Scientist: The target is a PTS EIIA type-2 domain-containing protein from Planctomycetota.

Target sequence: MKLTEYFSKKAIVSQLKASDKKGAIKELVQVVKDVYNPSKFQVNDIADDVIKREKLGSTGLGKGVAVPHAKVVELKKVIGAFGRSTDGIDFDAVDGEPVHLIFLILSPIGGTDLHLEALRKIMQAIKRPNFCKFLNSAKGIKDIEDIFVEYEEEVKV

Starting minibinder: SKVERQFRSLIRRSIRHLSKELAVLAADDGSDDGDDEANFRMKMHFLKIYIQTIIDEIMDFLRKN

Structure prediction before any mutation:
């Protein structure tokens, strides 16, 4: 799957309202609910599952990026939401720095292969020069979507 | 048995996933972009998350069987 298939335009939050980890996760889970309206999808329960996973070990990768995630029974495919916080959020990241770019991934139960693929695709984009820099300086949702389109293709040597 | 075949399939898939990510790390011989330590720390932490996901699936299987 491509980045734009995990993070559709409607699931991009250019500026998160939340200022802490739990609030940011809940805000992004609410976006997934609003955009996809999965059957029996309870925002507070799903957000609690993501937070429980975060407690086992932060998904703050460093350099301002986090990948909060969970497997949830309500889904049949991998879906996500992307959020940006200009001020930064304390995610207990590995480098002790605030997180500005948050890639939430929700996967179906029994979907470990698809879940791992999604995480790898996000990591591949994060490792590329300027991906995070352009996301941090983007003007709005359209610009963020354009960056995802540019960076979802594999770079040939 | 069916349970035995399912477990062997899970182990083979787990080995494939881990090998794929380890090969990425082994091929990445520290290309210098000025942030080698920070980039390496990020890659190590991602590997930790990736491995934990694989382990969680194996542990779930063991608890059920």

All structures and outcomes here are computed predictions, untested by experiment.

Is T53I, in the binder's second helix, tolerated without loss of affinity?

Colleague: Yes, and predicted affinity even improves. Threonine rests only against target L116, while isoleucine also reaches H69 and H115. A larger, nonpolar side chain probably fills this spot better. T53I joins the parent sequence.

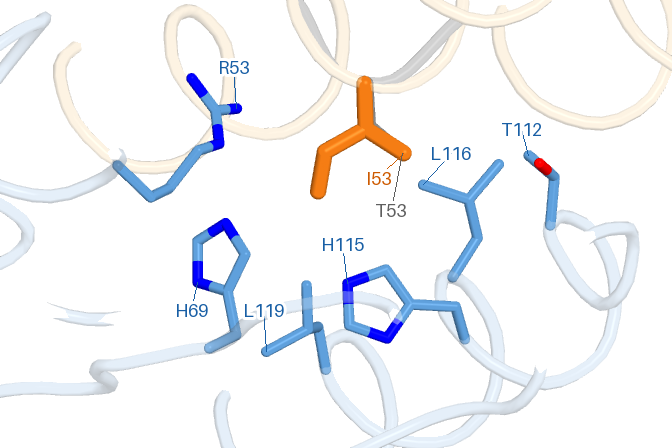
T53I near target H69, H115 and L116, with the old side chain gray, the new one orange and target residues blue. Only one of the repeated predictions is pictured each time, with dashes for its possible hydrogen bonds; the text goes by what most predictions agree on, which may be fewer bonds.

Scientist: Is R13K, in the first helix, likely to strengthen binding?

Colleague: No, it is probably neutral. Both side chains form a salt bridge with target D113, so either positive group seems to serve. R13 stays.

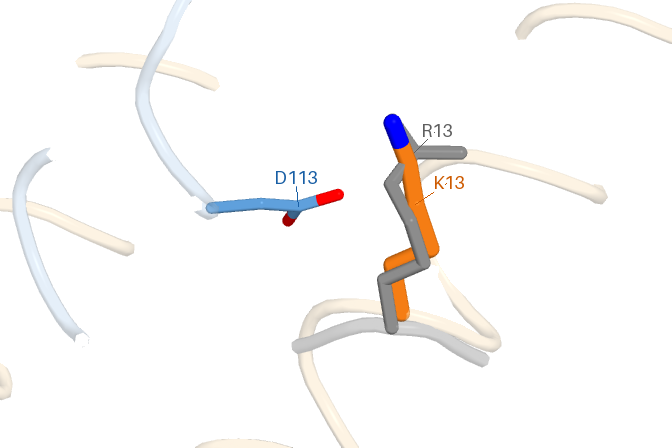
R13K beside target D113.

Scientist: Is F46Q, in the second helix, harmful or helpful to the complex?

Colleague: Very harmful, by the prediction. Phenylalanine lies against target L119 and M123; glutamine keeps only M123. Binder M42 also loses target M123 and I126, and new hydrogen bonds elsewhere don't compensate. A polar amide seems ill suited to this hydrophobic patch.

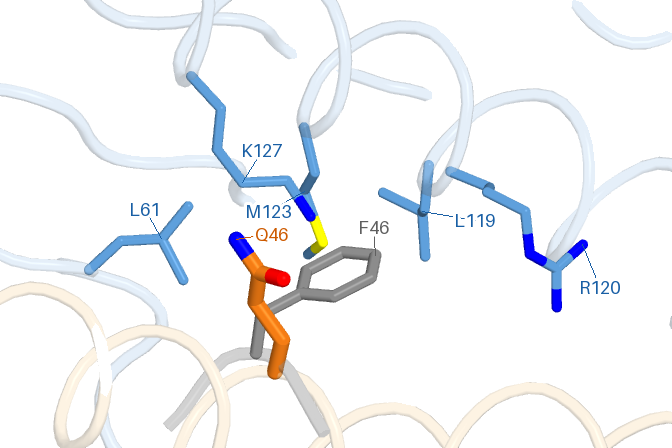
F46Q among target L61, L119, R120 and M123.

Scientist: If I54K were built, would it beat the parent sequence?

Colleague: Probably not; it is expected to fall short. Lysine keeps isoleucine's contact with target L116 and adds a salt bridge to D113, but binder H17 loses its hold on both. The new bridge may come at that neighbor's expense.

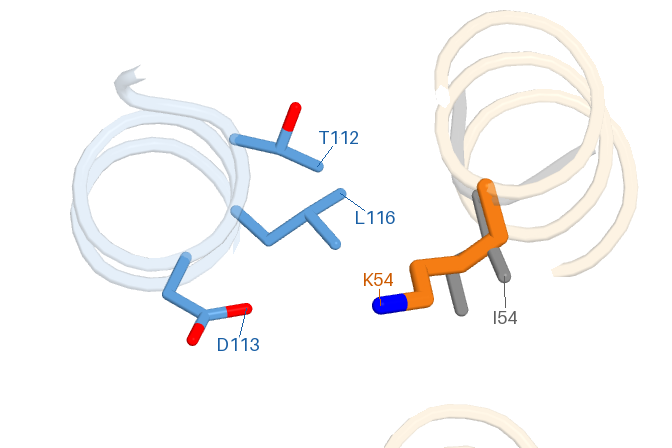
I54K near target T112, D113 and L116.

Scientist: How does F46M look for binding?

Colleague: Poor; modelled binding deteriorates. Methionine keeps target L119 and M123 and even adds L61, so the contacts alone don't explain it. Perhaps a flexible chain fills the patch less well than a rigid ring.

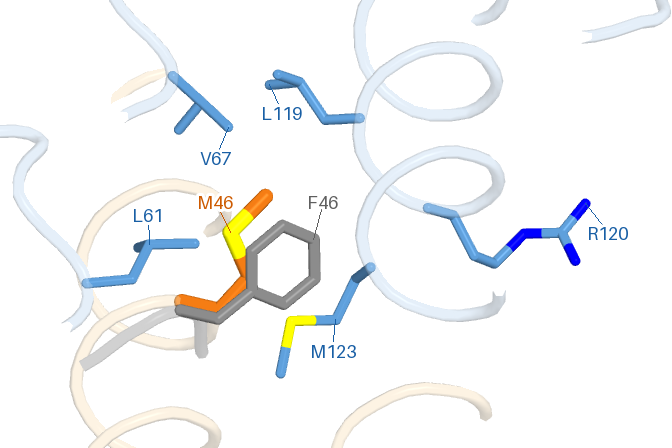
F46M among target L61, L119 and M123.

Scientist: Is E57A, further along that helix, tolerated?

Colleague: Yes, with predicted affinity unchanged. Alanine still touches target T112 but gives up glutamate's hydrogen bond to it, suggesting that bond contributes little. The parent sequence keeps E57.

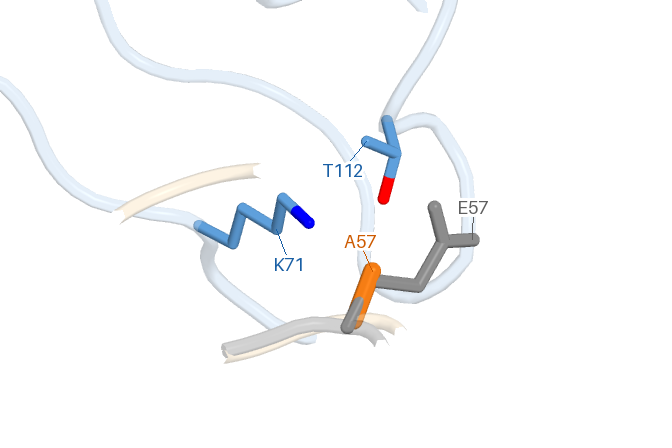
E57A near target K71 and T112.

Scientist: Is S14H, in the first helix, likely to strengthen binding?

Colleague: No, it probably weakens it. Serine makes no lasting contact with the target, and histidine only grazes T112. The extra bulk may be awkward to fit, but the contacts show no clear cause.

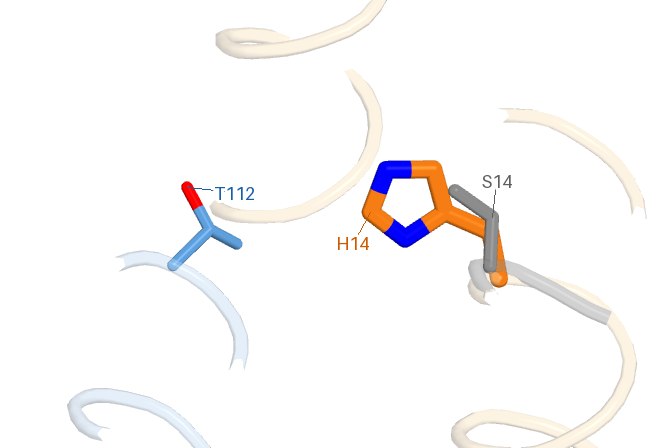
S14H near target T112.

Scientist: Does H17N, a turn further on, harm or help the complex?

Colleague: It is predicted to help. Asparagine keeps histidine's hydrogen bond to target D113 and its contact with L116, while no longer pressing against D113. The smaller amide may make that bond with less crowding. H17N is carried forward alongside T53I.

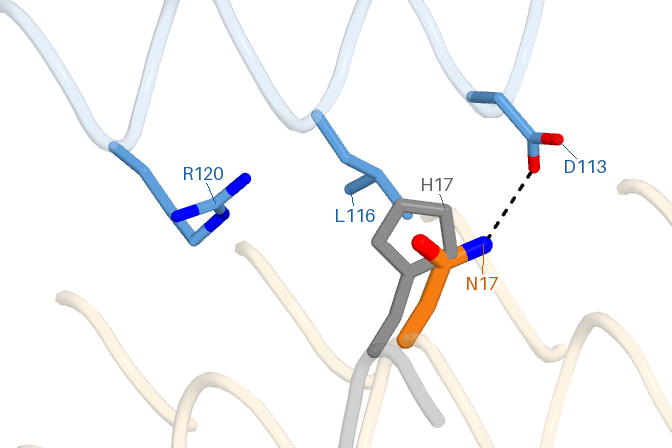
H17N near target D113, L116 and R120.

Scientist: Would E57M beat this new parent sequence?

Colleague: Probably not; it is expected to fall far short. Methionine still touches target T112 and loses the hydrogen bond, but so does alanine, which is neutral on the earlier parent sequence. The contacts don't explain the difference; a long nonpolar chain may be unwelcome here.

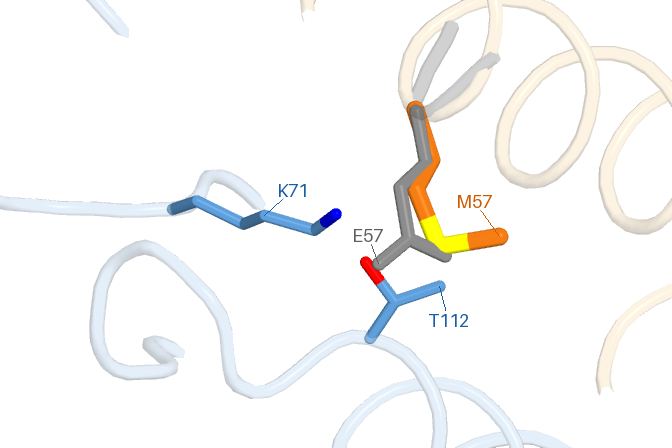
E57M near target K71 and T112.

Scientist: How does R13L look?

Colleague: Poor; computed binding declines. In this comparison both arginine and leucine only brush target D113. Since lysine is tolerated, a positive charge near that aspartate may help even without steady contact.

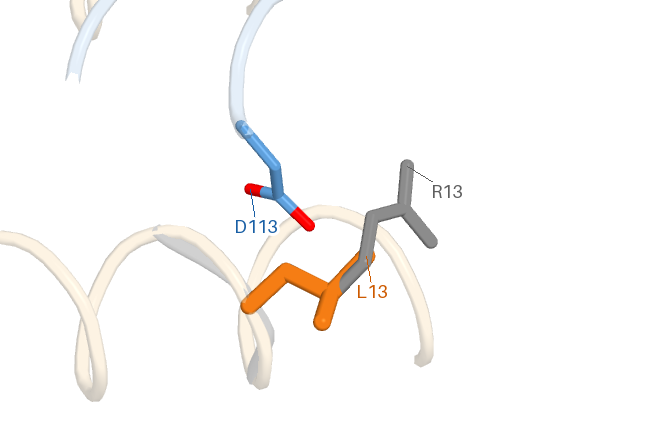
R13L beside target D113.

Scientist: Is I53Y tolerated without loss of affinity?

Colleague: Yes, predicted affinity is unchanged. Tyrosine keeps isoleucine's contacts with target H69, H115 and L116 and extends to K71 and T112, while binder D60 gains a salt bridge to K71. The wider reach brings no evident benefit, so I53 stays.

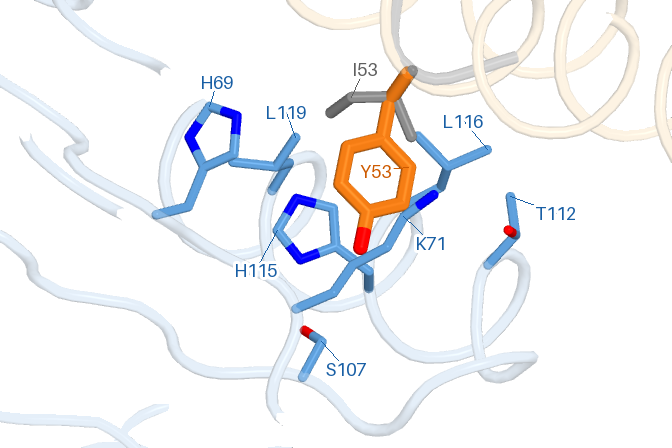
I53Y among target H69, K71, T112, H115 and L116.

Scientist: Is F46S likely to strengthen binding?

Colleague: No, it probably weakens it greatly. Here phenylalanine touches target L61, L119, R120 and M123, and serine retains only M123. Binder Y50 picks up L119 and M123, but binder R41 and H45 lose target V94. Serine is presumably too small and polar to replace the ring.

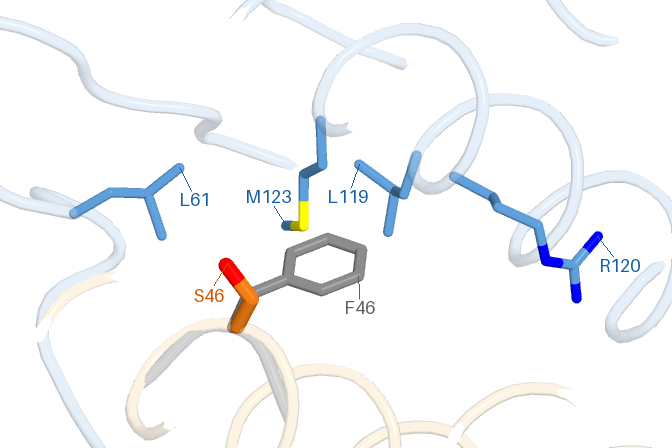
F46S among target L61, L119, R120 and M123.

Scientist: Is K43E, also in the second helix, harmful or helpful?

Colleague: Neither; the prediction is roughly neutral. Lysine lies against target M123 and K127. Glutamate forms a salt bridge with K127 but loses M123, and binder I53 slips from target H69. These effects may cancel, and K43 stays.

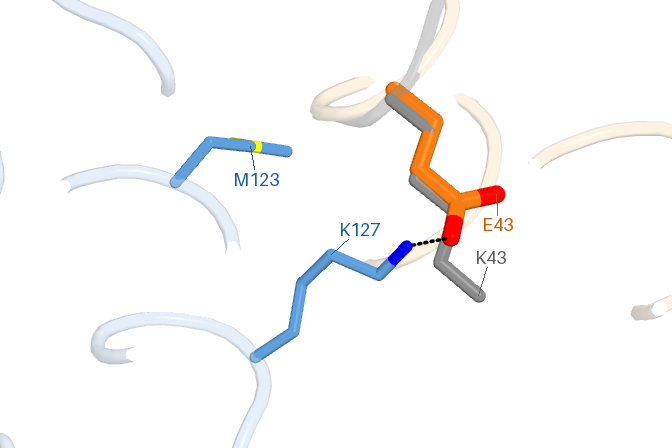
K43E near target M123 and K127.

Scientist: If E21L, in the first helix, were built, would it beat the parent sequence?

Colleague: Most likely, yes. Glutamate hardly engages target R120 in the parent sequence, whereas leucine settles against it. Binder N17 gains a hydrogen bond to R120, binder K20 leans on it, and binder V24 reaches target Q124. Arginine's long stem offers a nonpolar surface, which may be why leucine suits it. E21L is carried forward.

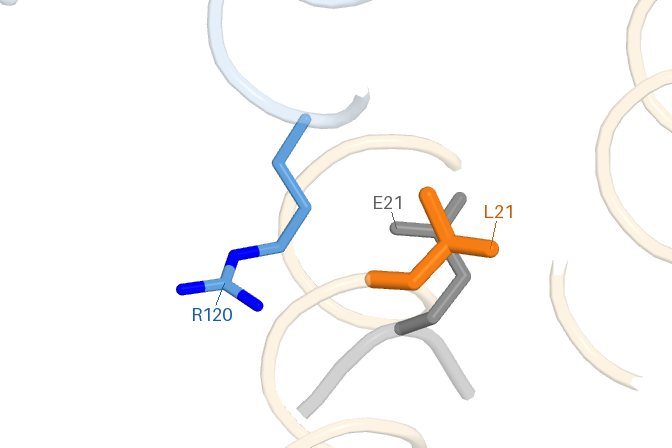
E21L beside target R120.

Scientist: How does the neighboring K20E look?

Colleague: Unremarkable, with predicted binding unchanged. Both residues touch target R120, and glutamate turns a pairing of like charges into a salt bridge. Competition from water may limit its value. K20 stays.

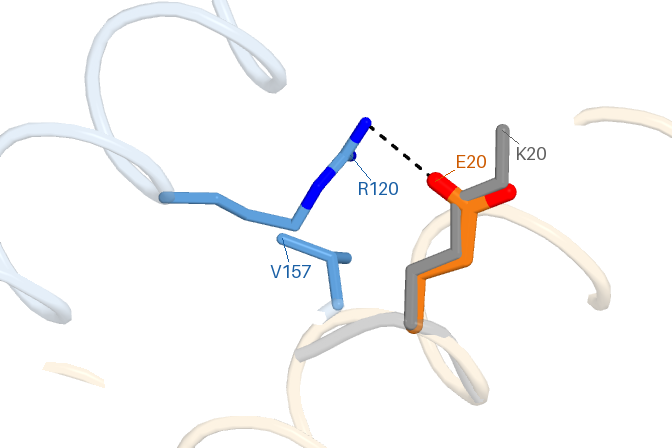
K20E near target R120 and V157.

Scientist: Is I53Y tolerated now that L21 is present?

Colleague: Yes, again with no predicted shift in affinity. Tyrosine adds target H69, K71 and T112 to isoleucine's H115 and L116. Elsewhere contacts reshuffle: binder D33 bridges to target K63, for instance, while binder L21 loses target R120. I53 remains.

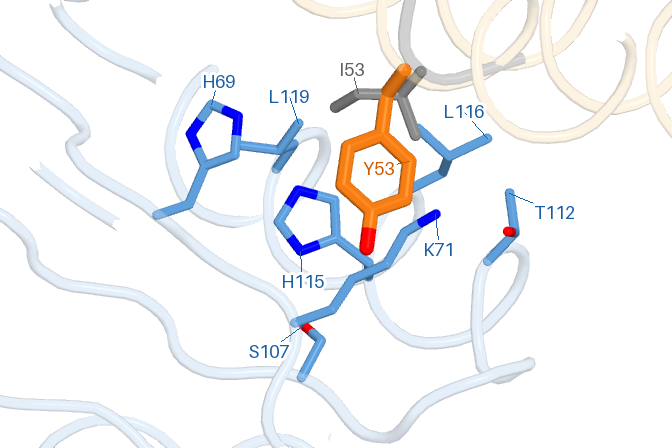
I53Y among target H69, K71, T112, H115 and L116.

Scientist: Is N39I, early in the second helix, likely to strengthen binding?

Colleague: No, it is probably neutral. Asparagine hydrogen-bonds to target K63, and isoleucine rests against it instead, apparently an even trade. N39 stays.

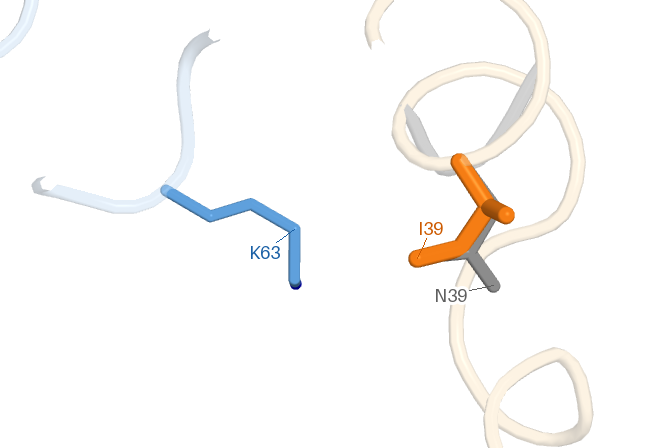
N39I beside target K63.

Scientist: Which design is best overall?

Colleague: The one carrying T53I+H17N+E21L, which is predicted to bind far better than the start, with a confidently modelled interface.

Final sequence: SKVERQFRSLIRRSIRNLSKLLAVLAADDGSDDGDDEANFRMKMHFLKIYIQIIIDEIMDFLRKN

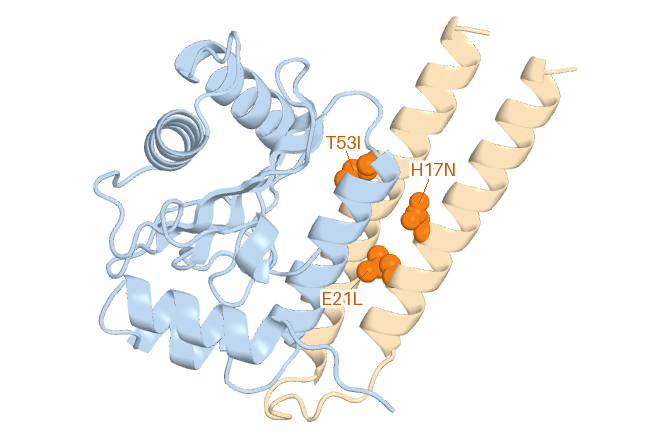
The whole final complex, with the target pale blue, the binder pale orange and side chains that differ from the start as orange spheres.

Scientist: What does this target want from a binder?

Colleague: The predictions favor a hydrophobic face on the second helix. Binder F46 covers target L61, L119 and M123, and no replacement tried matches its ring. Position 53 favors a larger nonpolar residue against target H115 and L116, with tyrosine no better than isoleucine, and position 54 prefers isoleucine to lysine. Binder M42, H45, I49 and Y50 also line the interface, though none is varied.

On the first helix, they favor a positive charge at 13 and a compact hydrogen-bonding residue at 17, both facing target D113, plus leucine at 21 against target R120.

They argue against small or polar residues at binder position 46, histidine at 14, leucine at 13 and methionine at 57. Opposite charges alone are no guarantee: new salt bridges from binder positions 20, 43 and 54 bring no predicted gain.